The target is a DUF177 domain-containing protein from Bacteroidales. Its binding site centres on a β-strand and the helical surface beside it.

Target sequence: MPKGRSLLELSFGREFFDSFGNSEVLDADLKAVLHVDNHSLTVDVACEISGSVTVECDRCLEDLEIPVETSFEESYAPQTDELDLSQDIYDYILVSLPMQRVHPDGGCNGETIKYLSK

The binder is a nanobody (VHH) with this starting sequence: QVQLVESGGGLVQPGGSLRLSCAASGFTLSGNLMTWVRQAPGKGPEWIADIYGDGSEYRDDSTKGRFTISRDNAKNTLYLQMTSLKPEDTALYYCTAEIDSDDPHGITITYRGPGTQVTVSS

A model of the two together, with the target as the first chain:
Amino acid sequence: MPKGRSLLELSFGREFFDSFGNSEVLDADLKAVLHVDNHSLTVDVACEISGSVTVECDRCLEDLEIPVETSFEESYAPQTDELDLSQDIYDYILVSLPMQRVHPDGGCNGETIKYLSK
Amino acid sequence: QVQLVESGGGLVQPGGSLRLSCAASGFTLSGNLMTWVRQAPGKGPEWIADIYGDGSEYRDDSTKGRFTISRDNAKNTLYLQMTSLKPEDTALYYCTAEIDSDDPHGITITYRGPGTQVTVSS
């Protein structure tokens, strides 16, 4: 990794979650904006993640789109000139999701929640 | 070590012209999708134009031919020629590069420069 600051944007969807063996995420449209500051011995990363994931509602079993807005800052001491953040990004997204995943305020009727989605 | 550095912004009067540059290092422009984007305060990013590795160009209709994207492969530099500038063109202008990757997680990586400020005002 070269010294100095870098700015990059990652885009990823359902395939990202599939690669981690996650079958709970049915669809995703996510972006991560990374500010990377390489100080030789350490690499500081500030990551802002936004977008949405689609899961199954715990109550009605229909599709539920959950907005994702989370961020993290971490410092790394990589042993090589490469740094792979995929696992951290995955973990922070999952922690940001609510433990109970249900439609709000009676949005779980006998039909899909199309009036609230996309 | 991919880097993009924009330059050529500044303060200009309505009707004026500017040429923005985006110097690339760590990769070659000719093989990758390059894009100009602008973002005004309090607004989302707005796509302006892109140029593909094969030289194909696409432009947003809102600039109606006032802005022209080009590249100089020998200098590894992307350009945006702006003419007939209006106050609504005031924004941070930055370039992006989408570089193909064999990422096992299905991640698309887009590199972005810090941008150059364009201000159109009397």

Residues are numbered sequentially along each chain, not by an antibody scheme. All structures and binding effects here, however believable, are computed rather than measured.

At the start, the binder's third complementarity-determining region (CDR3) runs along the target strand. Binder T108, T110 and framework residue R112 form backbone hydrogen bonds with target S11, E9 and L7, respectively, while binder H105 meets the helices. Each design is compared with the parent sequence, meaning the best one so far. All mutations are in the binder.

## Design 1

Problem: How does G106M, which adds a long, flexible side chain to CDR3, affect the design?

Solution: Predicted affinity decreases. G106 only grazes target S11, F12 and E15, and with methionine the binder has no reliably modelled placement. There may be too little room for the side chain, or the loop may need glycine's flexibility.

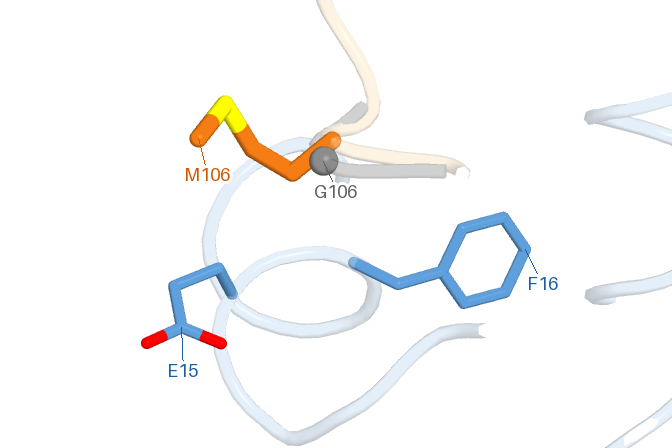
G106M near target E15 and F16, with the old side chain gray, the new one orange and target residues blue. Here and below, any dashes link polar atoms that lie close in one sampled model; the text counts only contacts that most of the models share.

## Design 2

Problem: What happens with G106A, which adds just a methyl group?

Solution: The design ranks about the same, and G106 stays. Alanine gains contact with target E15, but neighbouring binder H105 loses its backbone hydrogen bond to target F16. The gain and loss may cancel.

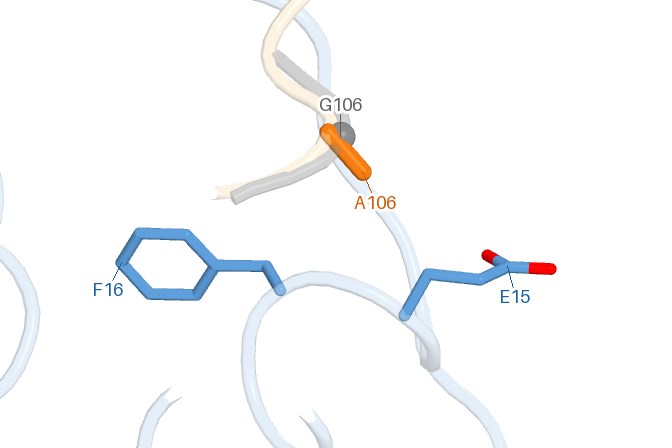
G106A beside target E15 and F16.

## Design 3

Problem: D100N removes a negative charge from CDR3 while keeping a similar shape. What follows?

Solution: The predicted effect is neutral, so the parent sequence is retained. Neither aspartate nor asparagine makes a lasting contact with the target, which probably explains why the charge matters little.

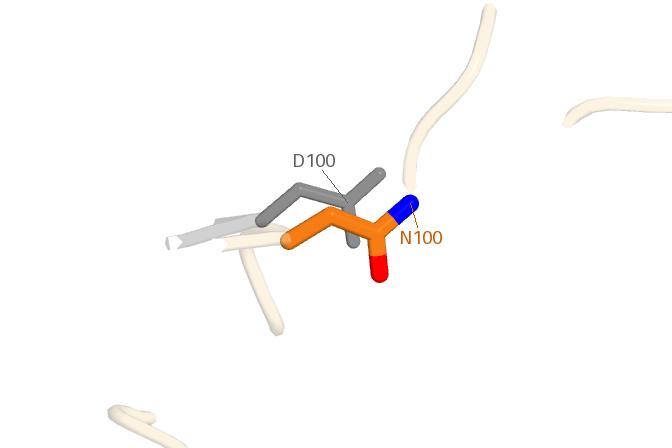
D100N, with no target residue near enough to be drawn.

## Design 4

Problem: I107L exchanges a CDR3 isoleucine for its isomer. How does it rank?

Solution: It ranks lower. I107 rests against target L10 and F16, a hydrophobic patch between strand and helix, whereas the leucine variant cannot be placed with confidence. Both side chains are nonpolar and equal in size, so the position of the branch seems to matter.

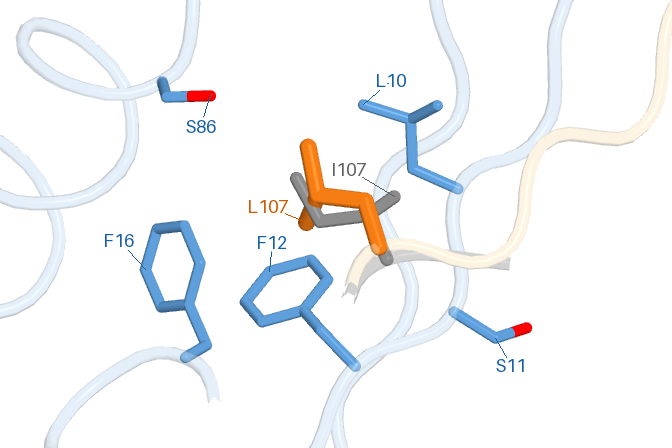
I107L among target L10, S11, F12, F16 and S86.

## Design 5

Problem: What is the effect of H105N, which replaces a ring in CDR3 with a smaller amide?

Solution: The predicted effect is negative. H105 lies against target F16, S19, F20 and S86, hydrogen bonds to S19, and pairs its backbone with that of F16. The variant's binding geometry is uncertain. Asparagine can also form hydrogen bonds, but probably lacks the ring's reach and packing surface.

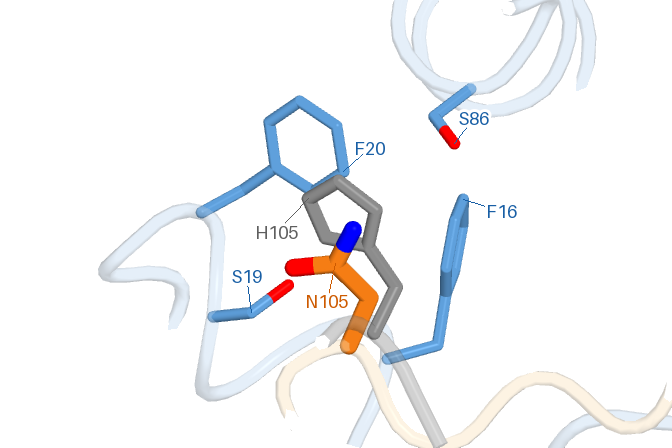
H105N with target F16, S19, F20 and S86.

## Design 6

Problem: T108G removes a CDR3 side chain altogether. How does the design fare?

Solution: Predicted affinity decreases. T108 shares a backbone hydrogen bond with target S11, and no dependable complex emerges for the variant. Glycine could make the same bond in principle, but threonine favors an extended strand, so the mutation may loosen the shape needed for pairing.

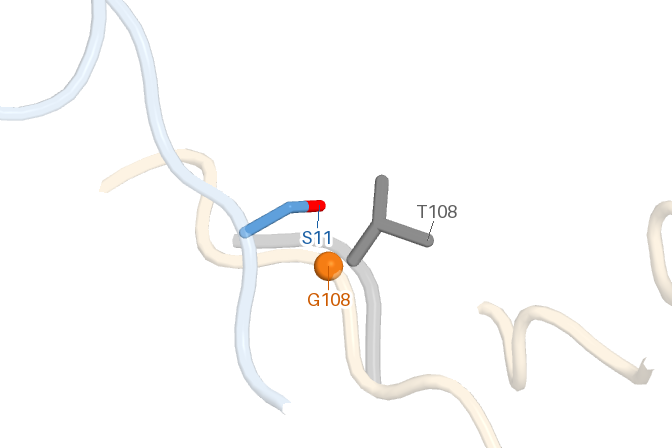
T108G opposite target S11.

## Design 7

Problem: I107T keeps the branch next to the backbone but makes the side chain smaller and polar. What results?

Solution: The design ranks far lower. The parent sequence covers target L10 and F16 with isoleucine, while this variant finds no convincing position. A hydroxyl is a poor partner for those nonpolar residues. Together with I107L, this suggests that both shape and hydrophobicity count.

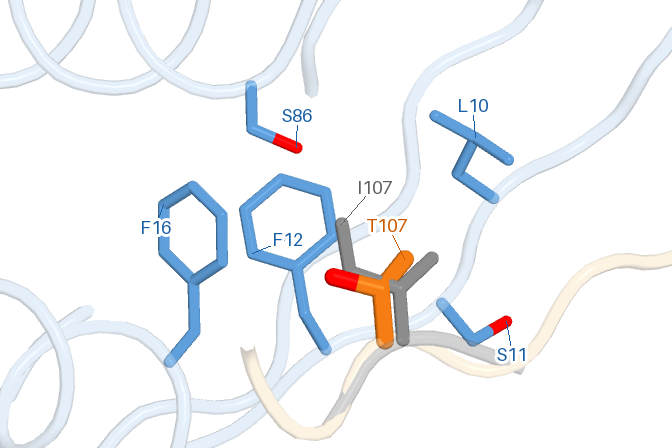
I107T amid target L10, S11, F12, F16 and S86.

## Design 8

Problem: How do three CDR3 mutations, P104T, H105S and I109Y, act together?

Solution: Their predicted effect is strongly negative. In the parent sequence, P104 brushes target S19, H105 nestles against the helices, and I109 contacts target L10. The new contacts cannot be modelled reliably. Losing the histidine ring or proline's rigidity could contribute, but no single mutation can be blamed.

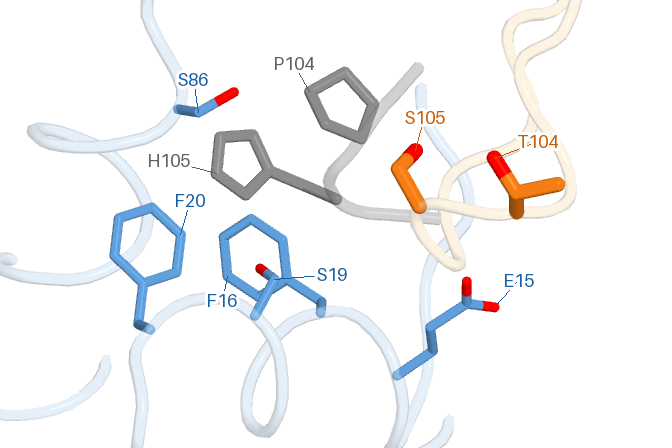
H105S and P104T, overlaid on the parent sequence's pose, near target E15, F16, S19, F20 and S86.

## Design 9

Problem: Where does a design with G106N, T110W and Y111M, all in CDR3, rank?

Solution: It ranks lower. The mutations replace the glycine skimming target E15, the threonine paired with target E9, and the tyrosine resting on target L8. With three changes and no trustworthy model of the complex, the cause remains unresolved.

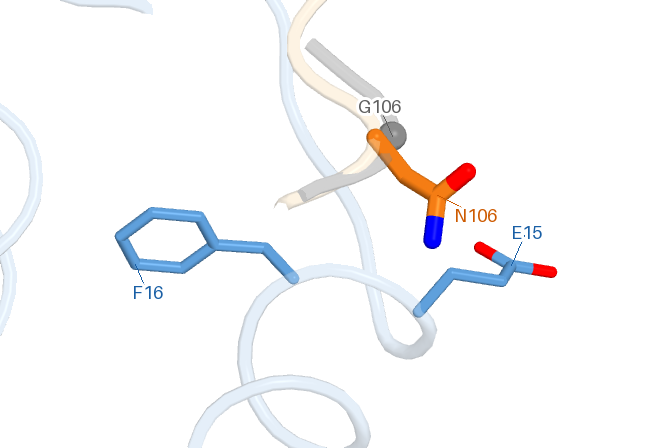
G106N next to target E15 and F16.

## Design 10

Problem: Y111L trades an aromatic side chain for an aliphatic one. What does that do?

Solution: Predicted affinity is essentially unchanged, and Y111 stays. Leucine contacts target L8 just as tyrosine does, suggesting that this contact depends on nonpolar surface and has little use for the tyrosine hydroxyl.

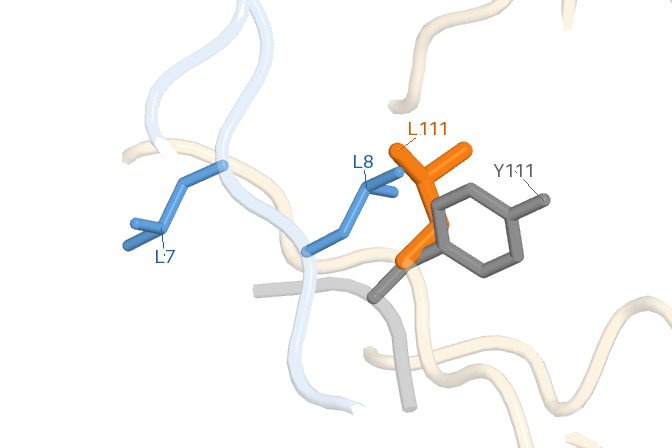
Y111L alongside target L7 and L8.

## Design 11

Problem: What comes of combining L29V in CDR1 with I109W and Y111W in CDR3?

Solution: Predicted affinity increases, and all three mutations enter the parent sequence. W109 reaches target L8 and L10, where isoleucine meets only L10. W111 keeps the contact with L8, and binder T110 now also leans on target E9. Position 29 has no stable target contact before or after. Broad tryptophan rings plausibly cover the strand's leucines better, although this design does not separate the mutations.

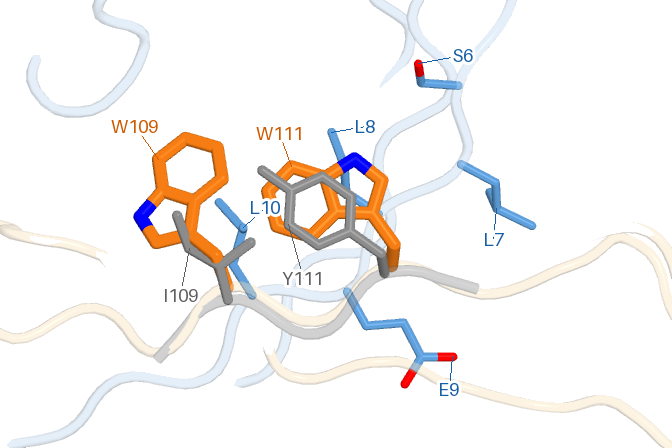
I109W and Y111W along target S6 through L10.

## Design 12

Problem: How does the new parent sequence respond to G106F, W109I and T110E?

Solution: The design ranks much lower, and its placement on the target is uncertain. Phenylalanine may crowd the space around G106, isoleucine gives up the ring spanning target L8 and L10, and glutamate may repel target E9. Any of these could contribute.

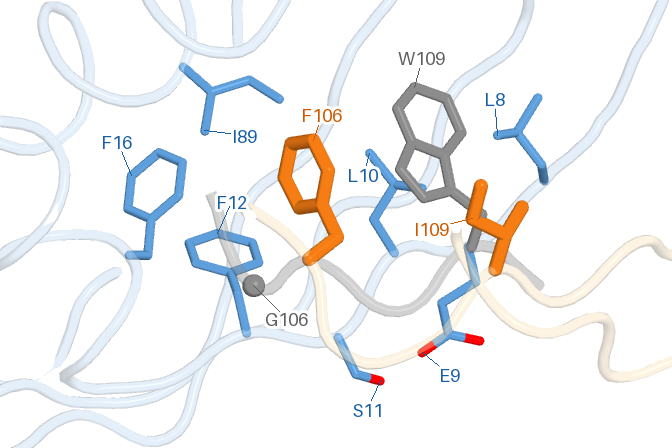
G106F and W109I with target L8 through F12, F16 and I89.

## Design 13

Problem: T110Y places an aromatic ring between the two tryptophans. What is the result?

Solution: The predicted effect is positive, and Y110 is carried forward. Like threonine, tyrosine lies against target E9 and forms a backbone hydrogen bond with it. The new contacts come from the binder's framework: Y94 hydrogen bonds to target E9, and R112 meets target L8. The benefit may therefore be indirect, through a small shift in how the binder sits.

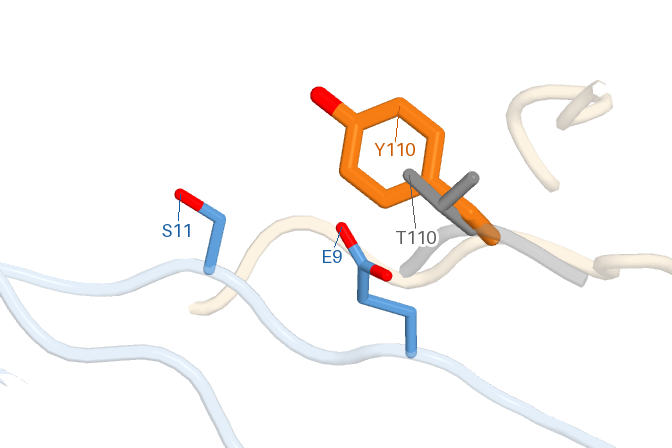
T110Y near target E9 and S11.

## Design 14

Problem: What happens when W111Y restores the original tyrosine?

Solution: Predicted affinity decreases sharply. In the current parent sequence, W111 touches target P2, S6 and L8, but tyrosine reaches only L8. Binder Y94 loses its hydrogen bond to target E9, and binder R112 loses its backbone bond to target L7 and its contact with L8. A new contact between binder Q1 and target P2 does not compensate. The larger ring appears to help seat this end of the interface.

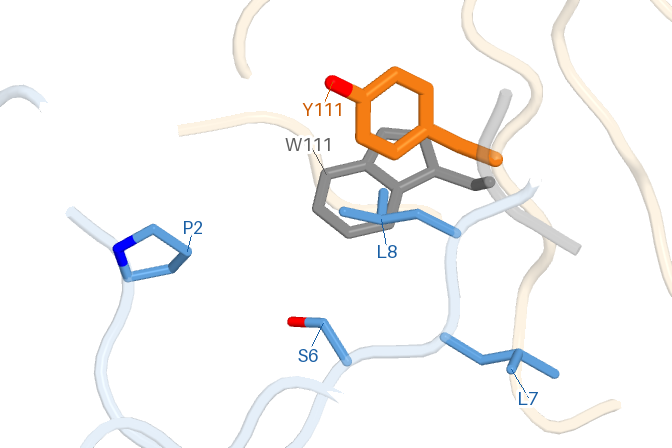
W111Y beside target P2, S6, L7 and L8.

## Design 15

Problem: How does G106Y, which puts a large ring in place of glycine, fare?

Solution: Its predicted effect is strongly negative. Glycine's light contact with target S11, F12 and E15 gives way to a complex that cannot be confidently modelled. With alanine tolerated and methionine unfavorable, limited space is a likely explanation.

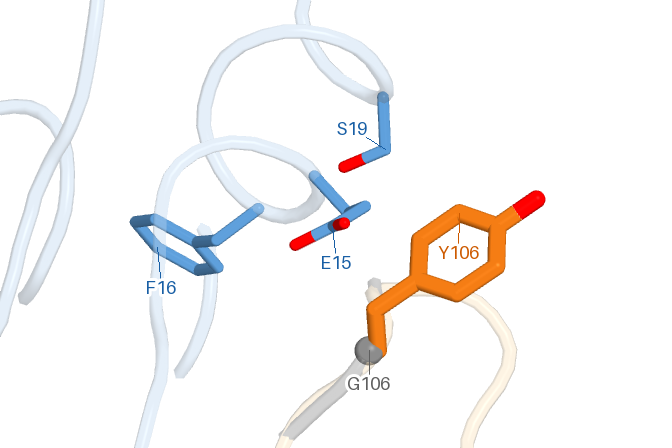
G106Y near target E15, F16 and S19.

## Design 16

Problem: Y110S removes the ring but keeps a hydroxyl. Where does it rank?

Solution: It ranks higher, and S110 joins the parent sequence. Serine keeps the backbone hydrogen bond to target E9 but no longer packs against that residue, so the contacts do not explain the gain. Nor does size alone, since tyrosine ranks above threonine and serine above tyrosine.

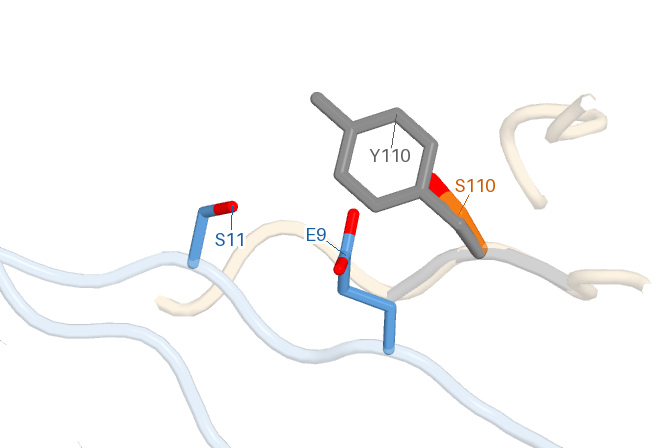
Y110S opposite target E9 and S11.

## Design 17

Problem: What does W111Y do now that its neighbour is serine?

Solution: Predicted affinity decreases. Tyrosine again holds target L8 while giving up P2 and S6. The drop is smaller than in design 14, perhaps because no contacts are lost elsewhere. Both comparisons favor tryptophan's wider reach.

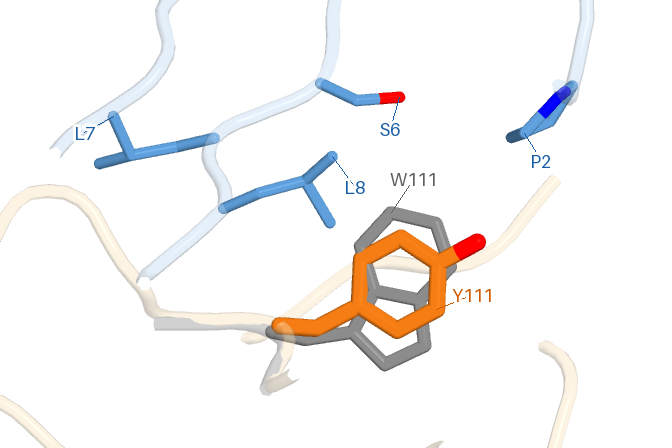
W111Y with target P2, S6, L7 and L8.

## Design 18

Problem: W109I, S110T and W111Y return CDR3 to its starting sequence, leaving V29 in place. What follows?

Solution: The design ranks far lower. Position 109 loses target L8 but keeps L10, position 111 loses P2 and S6 but keeps L8, and position 110 retains its backbone bond to E9. In the framework, P45 parts from target K31, and Y94 loses both its packing and its hydrogen bond with target E9. The three CDR3 residues matter as a group, and V29 cannot stand in for them.

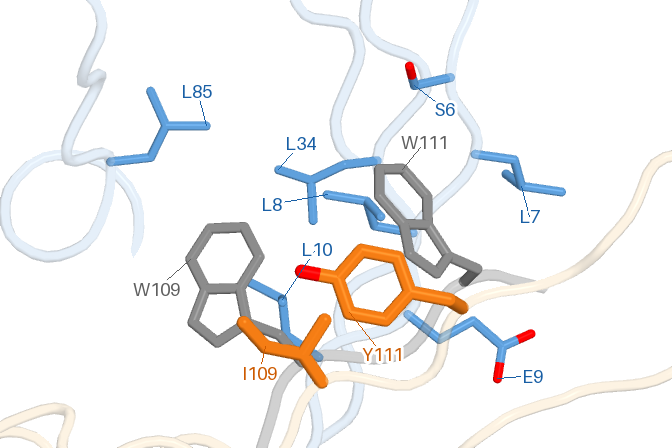
W109I and W111Y with target S6 through L10, L34 and L85.

## The final design

Design 16 is the best overall. It carries L29V, I109W, T110S and Y111W, ranks far higher than the start, and has a confidently predicted interface.

Final sequence: QVQLVESGGGLVQPGGSLRLSCAASGFTVSGNLMTWVRQAPGKGPEWIADIYGDGSEYRDDSTKGRFTISRDNAKNTLYLQMTSLKPEDTALYYCTAEIDSDDPHGITWSWRGPGTQVTVSS

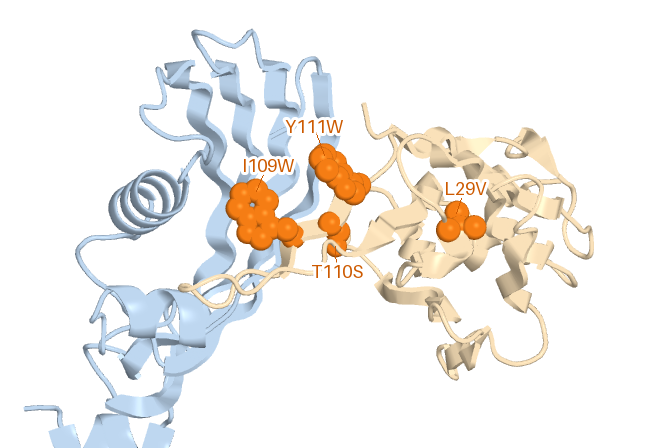
The whole final complex, with the target pale blue, the binder pale orange and side chains that differ from the start as orange spheres.

## What this target wants from a binder

The predictions favor an extended CDR3 that pairs with the target strand, using the backbones of binder T108, S110 and R112 against target S11, E9 and L7. Threonine is preferred to glycine at 108, and serine is the best residue tried at 110.

They also favor well-fitted hydrophobic cover. Binder I107 lies on target L10, F12 and F16, W109 spans L8 and L10, and W111 reaches P2, S6 and L8. Single mutations support I107 and W111, whereas W109 is tested only in combinations. At the helices, binder H105 supplies both ring packing and hydrogen bonds. The framework adds contacts that are not directly tested: P45 with target K31, and a hydrogen bond from Y94 and a salt bridge from R112 to target E9.

The predictions argue against bulky side chains at binder position 106, a different branch or a polar group at 107, glycine at 108, and shrinking H105 or W111.